A phenylalanine in a surface loop is the most distinctive residue of this site, which lies on a DUF6968 domain-containing protein from Xanthomonadaceae. The binder is a nanobody (VHH), numbered sequentially along its chain rather than by an antibody scheme. All structures and binding effects here come from computation, and none has been measured.

Target sequence: MTERIAERSLQYAVRGGGQRKDLVIRIFSPFIVPVGSVNFEVDGVVAGCRWELEGLPEKVSDTTYGADSVQALQLAANIDGVLAALRDKYDFYFRSGEPYFED

Starting nanobody: QVQLQESGGGLVQSGGSLRLSCAASRNDFKFPIMGWYRQAPGNQRELVASIFNEGRINYVDSVKGRFTISRDIAENTVYLQMNSLNPEDTAVYYCKGLSVIDLEAHYYWGKGTQVTVSS

Predicted complex (target, then binder):
Amino acid sequence: MTERIAERSLQYAVRGGGQRKDLVIRIFSPFIVPVGSVNFEVDGVVAGCRWELEGLPEKVSDTTYGADSVQALQLAANIDGVLAALRDKYDFYFRSGEPYFED
Amino acid sequence: QVQLQESGGGLVQSGGSLRLSCAASRNDFKFPIMGWYRQAPGNQRELVASIFNEGRINYVDSVKGRFTISRDIAENTVYLQMNSLNPEDTAVYYCKGLSVIDLEAHYYWGKGTQVTVSS
């Protein structure tokens, strides 16, 4: 079972001047899936790392995959792309109040 | 259930090119690894090329520099561009995908597409 290993607290508002609400980004412990030795000439594993956003009206979560647990974690931790894709609906802020993205 | 479907095979002259495609029947079904195998008559099925979700690529030595694997994640499709083909490349080419379900690896094969290279 994967456990939460990291989090970041931000805020969001619905685009167009909505009330600010809490948003938490969570990253979970990487996991290893064995791959048979005759499959794809890999070193025998695929690593995954789950992440989620809590606080949005919709559920947003996914699993990234990499060649090892470090790479899977690196990919999961790079959340800026996911937040950028949601900017058509939401504005994001640091808890200090500053905009998360600079336009 | 997800199914893999190859296309793009056919007959080509030595030195020619072909582009194979393999599409998954569902765009929401994730494959951390996809790849191509081939099987010539009388031989075992062998790996040709593989591509990982993060972009790592592997080729068997006999196709390096001639074949290029790529994928379109949005269309859940993997491609094999085959250049400088020779008769030894004649085989049925199969798409293979690895998925993770409930922390376990699951493997999916396409039906295969024939590639024939005439001398």

That phenylalanine is the target's Phe40. In the starting model it is surrounded by the binder's Ile33, Tyr37, Leu47, Ser50, Lys96 and Leu98. Nearby, the target's Tyr65 meets the binder's Lys30, Pro32 and Val100. Each mutant is made from the best design so far, called the template, and compared with it.

The first mutation is Lys30 to Asn, in CDR1. The lysine forms a salt bridge with the target's Asp62, hydrogen bonds to the backbone of Thr63 and lies against Tyr65. With Asn30, the binder's predicted hold on the target loosens. The mutant has no reliable bound pose. Asparagine is shorter and uncharged, but this result alone cannot say whether losing the lysine or gaining the amide is responsible.

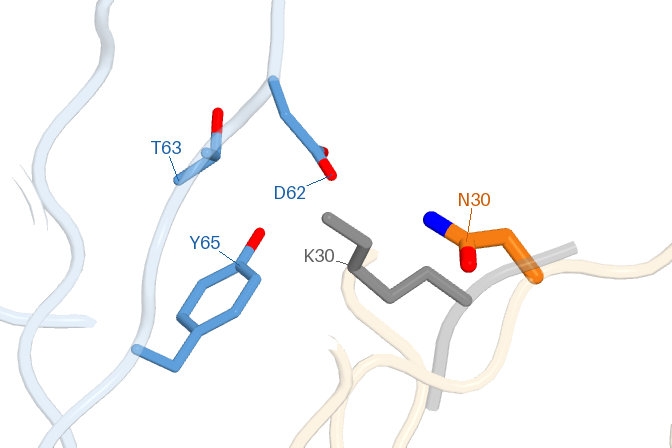
Lys30 to Asn beside the target's Asp62, Thr63 and Tyr65, with the old side chain gray, the new one orange and target residues blue. Each close-up shows one of several predicted models, with close polar atoms joined by dashes; the text goes by what most predictions agree on, which may be fewer bonds.

The next mutant combines Ile33 to Ala, Glu54 to Gly, Arg56 to Tyr and His106 to Asp. Ile33 rests on the target's Phe40 and Val46, while Glu54 meets Gly66 and Gln71 and hydrogen bonds to the Ala67 backbone. Arg56 grazes the target's Ala67, and His106 has no steady partner. Against the template, this mutant is predicted to bind more weakly. Its placement is uncertain. Trimming Ile33 and Glu54 could leave gaps at the interface, though no single mutation can be blamed.

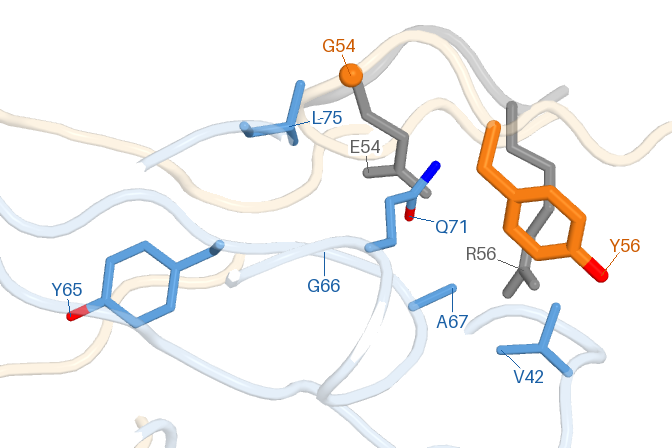
Glu54 to Gly and Arg56 to Tyr near the target's Val42, Tyr65, Gly66, Ala67 and Gln71.

Gly97 to Pro alters a CDR3 residue that only brushes the target's Phe40. Binding drops, per the model, and no dependable pose emerges. Proline restricts the backbone and removes its amide hydrogen, which may disturb the binder's Lys96 and Leu98 on either side, both in contact with that ring.

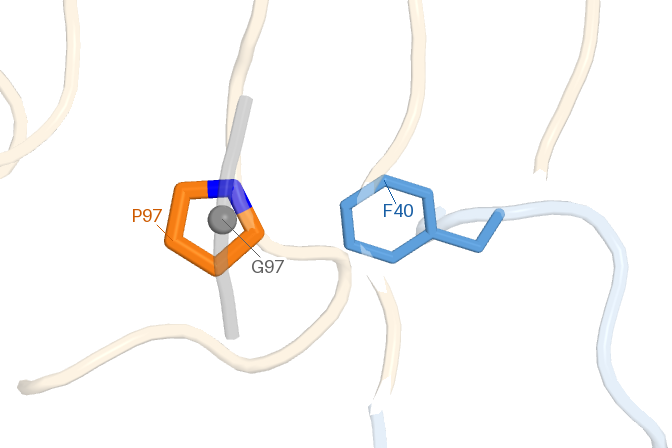
Gly97 to Pro by the target's Phe40, with the mutant laid onto the template's pose.

Gly35 to Arg replaces another binder glycine at the edge of the target's Phe40, this one in CDR1. The computed verdict is that binding worsens. The model cannot place the mutant with confidence. A plausible reading is that glycine leaves room for the ring, and a long, charged side chain crowds it.

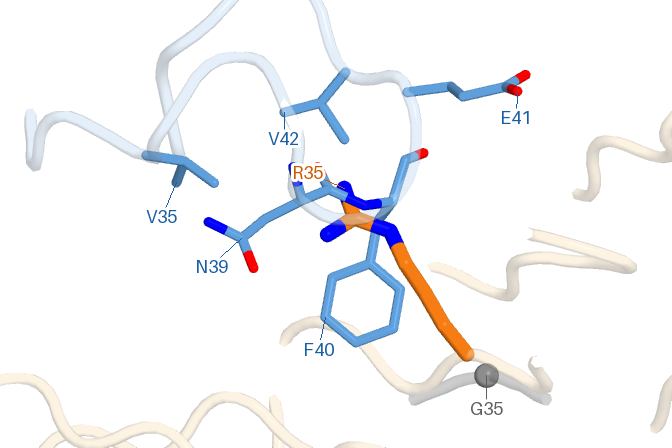
Gly35 to Arg, laid onto the template's pose, near the target's Val35, Asn39, Phe40, Glu41 and Val42.

Ile33 to Leu, Ser50 to Gln, Glu54 to Gln and Val100 to Ile come together. Ile33 and Ser50 both touch the target's Phe40, Glu54 sits along Gly66, Ala67 and Gln71, and Val100 lies on Val33 and Tyr65. Once these are introduced, the predicted interaction weakens. No trustworthy pose results. The larger Gln50 might crowd the target's Phe40, but its effect cannot be separated from the others.

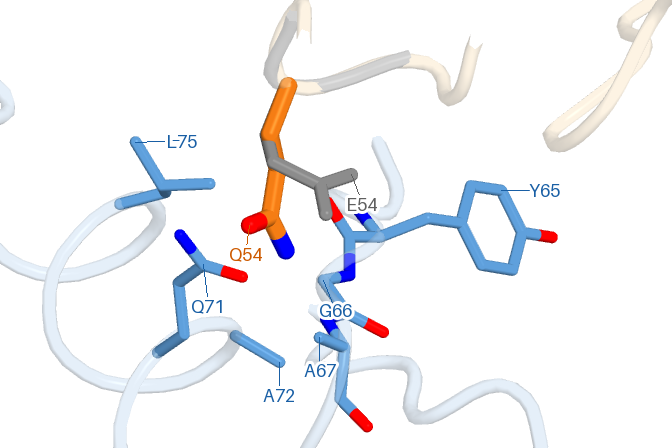
Glu54 to Gln, laid onto the template's pose, near the target's Tyr65, Gly66, Ala67 and Gln71.

Another mutant carries Ile33 to Phe, Glu54 to Ile, Ala105 to Leu and Tyr107 to Ile. Ile33 and Glu54 make the contacts already described, Ala105 skims the target's Val33 and Pro34, and Tyr107 leans on its Val35 and Asn39. Introduced into the template, the set produces a predicted loss in binding. The pose is again unresolved. A second ring beside the target's Phe40 may not fit, and Ile54 cannot hydrogen bond through its side chain, so there are several possible causes.

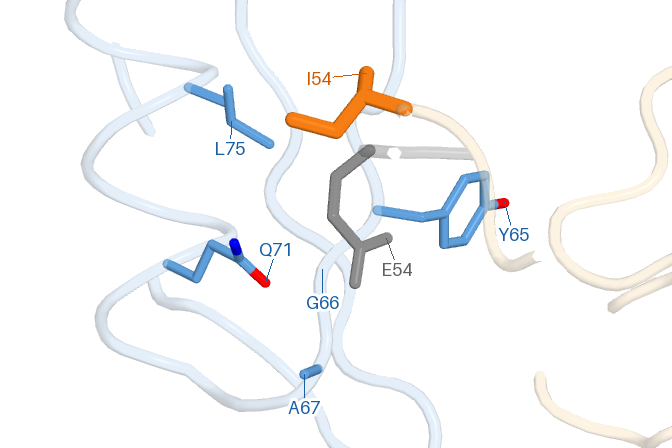
Glu54 to Ile, laid onto the template's pose, beside the target's Gly66, Ala67 and Gln71.

Lys30 to Ala returns to the lysine that reaches the target's Asp62, Thr63 and Tyr65. With Ala30, the modelled hold on the target is about unchanged, and the template stays. The alanine keeps only a glancing contact with the target's Tyr65. The salt bridge therefore seems dispensable, perhaps because exposed charges are nearly as well satisfied by water. Its loss cannot by itself explain the Asn30 result, which the contacts leave unaccounted for.

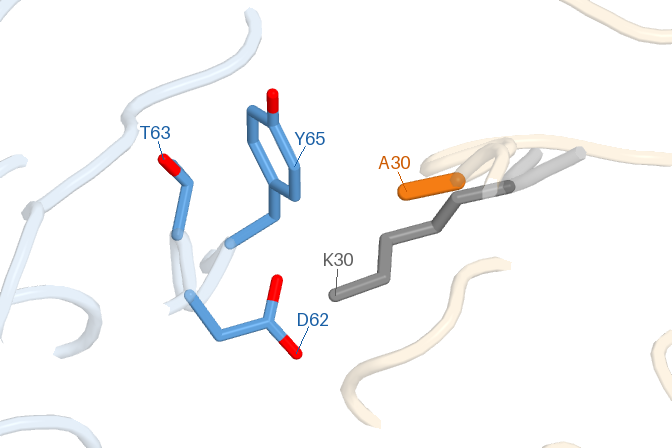
Lys30 to Ala beside the target's Asp62, Thr63 and Tyr65.

Leu98 to Pro changes a CDR3 side chain that sits against the target's Val35 and Phe40. Set beside the template, the mutant is expected to bind more weakly. It yields no convincing pose. Proline probably cannot cover the same hydrophobic surface, and it may also distort the base of CDR3.

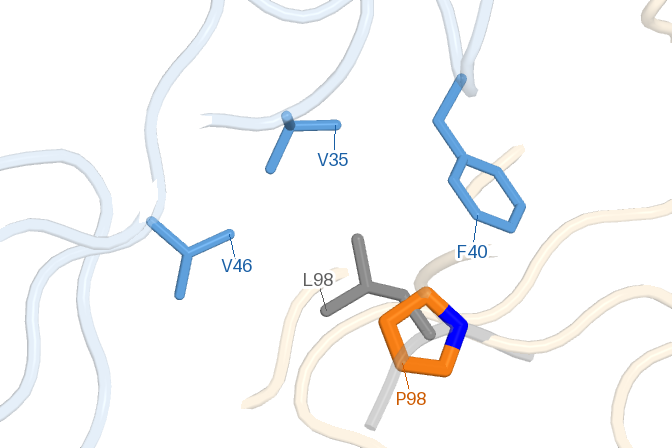
Leu98 to Pro, laid onto the template's pose, with the target's Val35, Phe40 and Val46.

Arg56 to Phe is tried in CDR2, where the arginine makes only light contact with the target's Ala67. Predicted binding falls, and the mutant's position on the target is unclear. So slight a contact does not explain the loss. This edge of the site may suit a flexible, polar side chain better than a rigid ring.

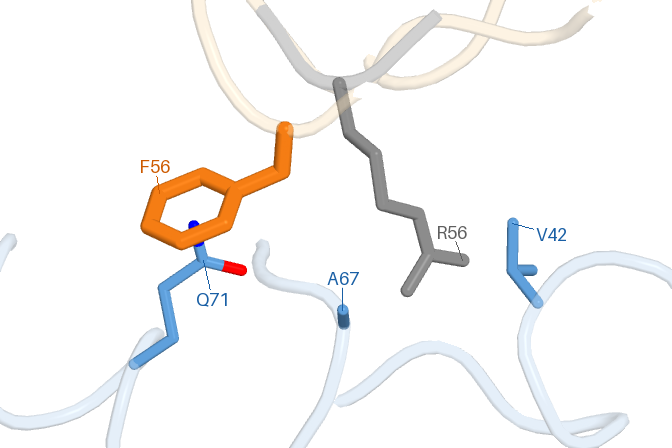
Arg56 to Phe near the target's Val42, Ala67 and Gln71.

Tyr107 to Phe removes the hydroxyl from a CDR3 ring that touches the target's Val35 and Asn39. The verdict from the model is that binding holds about steady, so the mutation is not kept. The phenylalanine now meets the target's Asn39 and Phe40. The hydroxyl appears to contribute little.

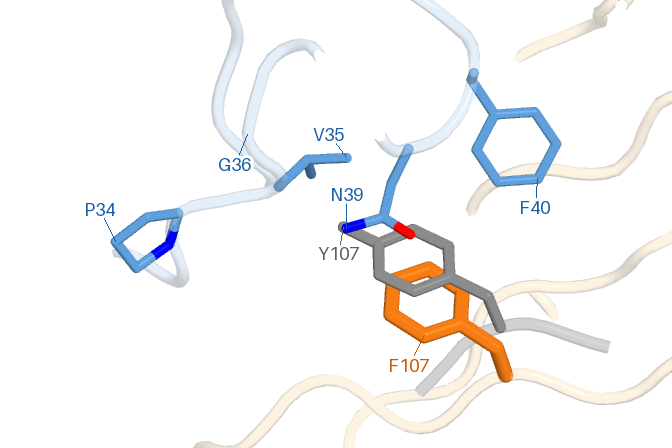
Tyr107 to Phe beside the target's Val35, Asn39 and Phe40.

Tyr107 to Ser takes away the ring that lies on the target's Val35 and Asn39. Once Ser107 is introduced, the computed interaction strengthens, and this mutant becomes the template. The serine has no steady target contact, but the binder's Val100 gains one with the target's Phe31. Since tyrosine and phenylalanine fare alike here, the likely benefit is less bulk, letting CDR3 settle differently against the target.

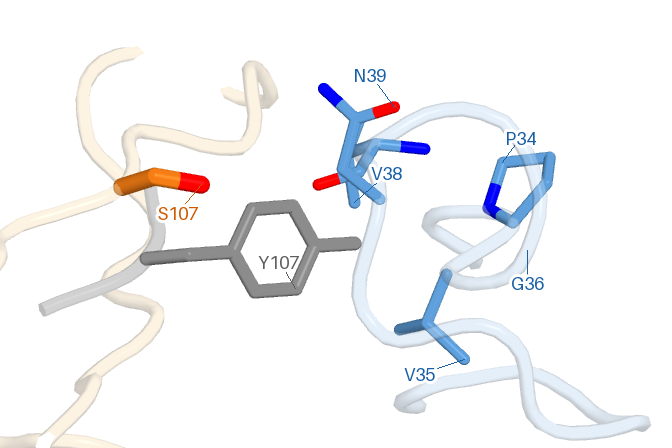
Tyr107 to Ser near the target's Pro34, Val35, Val38 and Asn39.

Ile33 to Leu is now made alone. In this template the isoleucine touches the target's Val35, Phe40 and Val46. The mutation produces essentially no net change in predicted binding and is not carried forward. Leucine keeps the target's Val35 and Phe40 but lets go of Val46. Either aliphatic shape seems adequate, which suggests Leu33 was not the main trouble in the earlier combination that included it.

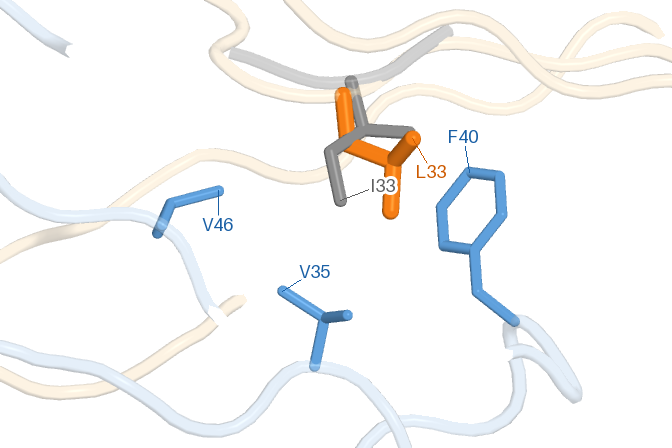
Ile33 to Leu against the target's Val35, Phe40 and Val46.

Phe52 to Tyr, Lys96 to Leu, Gly97 to Tyr and Leu98 to Phe are made together. Phe52 covers the target's Val35, Val42 and Val46. The other three all border its Phe40, with Lys96 also hydrogen bonding to the Asn39 backbone and Leu98 touching Val35. With these mutations, the predicted hold loosens greatly. No credible pose remains. New rings may overfill the space around the target's Phe40, and leucine cannot make the lysine's side-chain hydrogen bond, but the share of each is unknown.

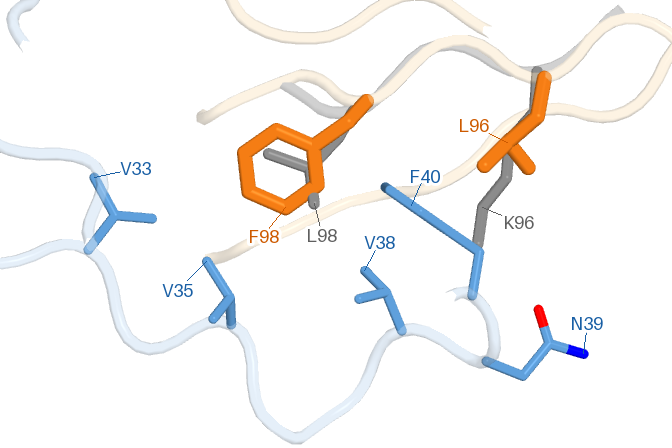
Leu98 to Phe and Lys96 to Leu near the target's Val35, Val38, Asn39 and Phe40.

Glu104 to Gln neutralizes a CDR3 residue with no consistent target contact. Mutant and template are predicted to bind about equally, and the template stays. The glutamine makes no steady contact either, so this position probably faces solvent, where its charge matters little.

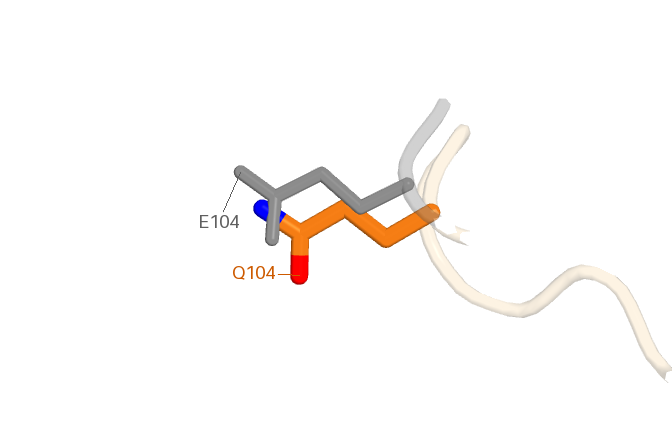
Glu104 to Gln, with no target residue close enough to be drawn.

The next mutant joins Ile33 to Leu, Met34 to Val, Leu103 to Tyr and Ala105 to Pro. Ile33 contacts the target's Val35, Phe40 and Val46, Met34 brushes Phe40, Leu103 rests on Phe31, and Ala105 grazes Val33. Binding rises, per the model, and all four mutations enter the template.

Tyr103 keeps the target's Phe31, lies against Thr2 and hydrogen bonds to Thr2 and Arg50. Pro105 fits against the target's Val33, Pro34 and Val38. Leu33 retains only the target's Phe40, which Val34 just brushes and the binder's Ser50 no longer presses on. The target's Val38 also gains a backbone hydrogen bond from the binder's Lys96 and a contact with Ser107. Tyrosine suits a patch with both aromatic and polar groups, and proline may stiffen CDR3 against a hydrophobic ridge. These are the likelier contributors, since Leu33 alone is neutral, but neither is tested separately.

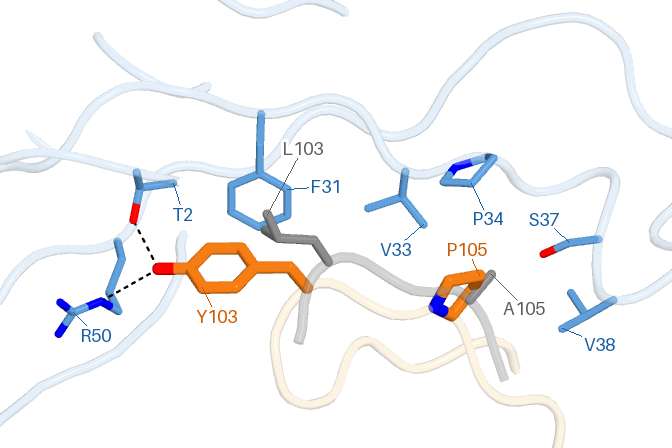
Leu103 to Tyr and Ala105 to Pro with the target's Thr2, Phe31, Val33, Pro34, Val38 and Arg50.

Asn58 to Gln lengthens a CDR2 side chain that has no steady contact with the target. The computed verdict is improved binding, and Gln58 joins the template. It lies against the target's Asp43 and hydrogen bonds to that residue's backbone, while the binder's Leu33 picks up the target's Val42. The extra methylene probably brings the amide within reach of the loop.

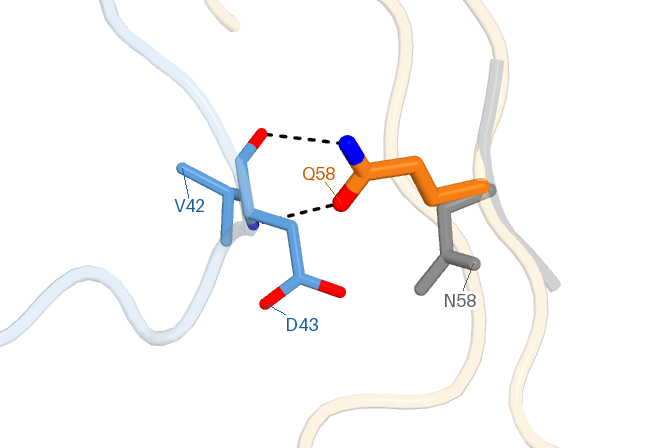
Asn58 to Gln beside the target's Val42 and Asp43.

Lys96 to Ile replaces a side chain that lies along the target's Phe40 and hydrogen bonds to the backbone of Val38 and Asn39. Once Ile96 is introduced, the modelled interaction weakens, so the lysine stays. Isoleucine still touches the ring but makes neither hydrogen bond. The binder's Val100 and Ser107 lose the target's Phe31 and Val38, respectively. The binder's Tyr37 shifts its hydrogen bond to the backbone of the target's Glu41, and its Ser50 regains Phe40. Lysine seems to do two jobs, packing with its carbon chain and anchoring backbone carbonyls with its amine.

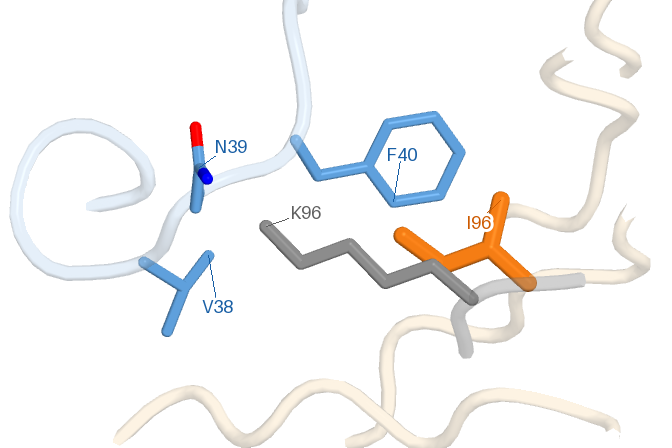
Lys96 to Ile beside the target's Val38, Asn39 and Phe40.

Phe52 to Leu, Gly97 to Phe, Tyr103 to Gln and Pro105 to Val are combined. Phe52 lies on the target's Val42 and Val46, Gly97 skirts Phe40, Tyr103 engages Thr2, Phe31 and Arg50, and Pro105 meets Pro34 and Val38. Introduced into the template, they produce a large loss in predicted binding. The mutant cannot be placed reliably. It gives up two contacting rings and adds bulk beside the target's Phe40, any of which could contribute.

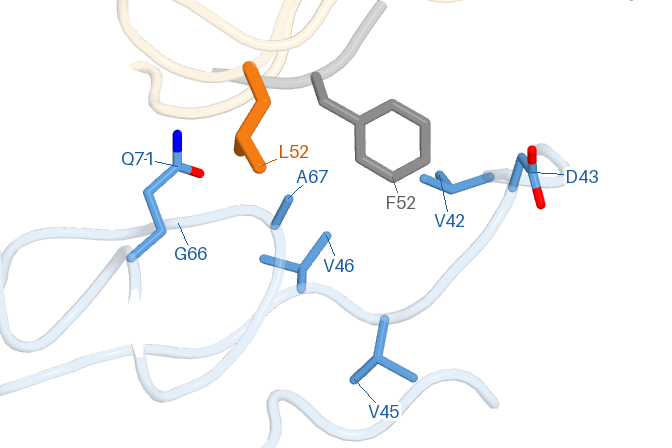
Phe52 to Leu near the target's Val42, Asp43, Val45 and Val46.

The best design overall is the Gln58 template, which carries Ile33 to Leu, Met34 to Val, Asn58 to Gln, Leu103 to Tyr, Ala105 to Pro and Tyr107 to Ser. It is predicted to bind far better than the starting nanobody, although confidence in its modelled interface is only moderate.

Its sequence: QVQLQESGGGLVQSGGSLRLSCAASRNDFKFPLVGWYRQAPGNQRELVASIFNEGRIQYVDSVKGRFTISRDIAENTVYLQMNSLNPEDTAVYYCKGLSVIDYEPHSYWGKGTQVTVSS

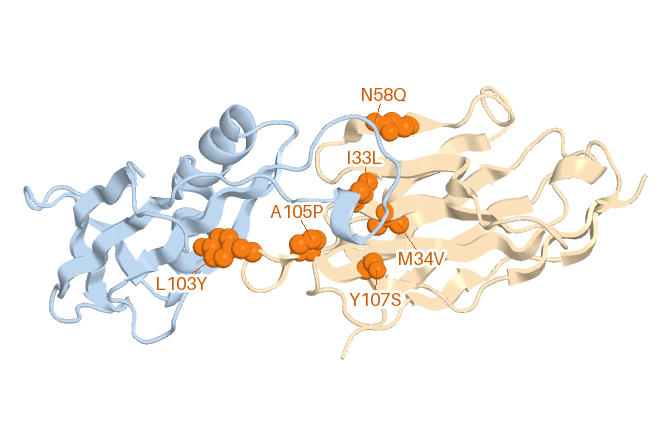
The whole final complex, with the target pale blue, the binder pale orange and the side chains that differ from the start as orange spheres.

The predictions favor a binder that encloses the target's Phe40 without crowding it. That means leucine or isoleucine at binder position 33, the ring of Tyr37, Leu98, and glycines at 35 and 97. They also favor polar side chains long enough to reach the target's backbone nearby: Lys96 for Val38 and Asn39, Gln58 for Asp43, and Arg56, which reaches Val45 in the best design. The binder's Phe52 covers the target's Val42 and Val46, though it is never changed alone.

Along CDR3, the models favor Val100 against the target's Phe31, Val33 and Tyr65, and a small residue at 107. Tyr103 and Pro105, supported only as part of a combination, extend the interface to the target's Thr2, Arg50, Pro34 and Val38. The charges of the binder's Lys30 and Glu104 appear optional. The binder mutations to avoid, on these predictions, are asparagine at 30, arginine at 35, phenylalanine at 56, isoleucine at 96, proline at 97 or 98, and combinations that pile bulk around the target's Phe40.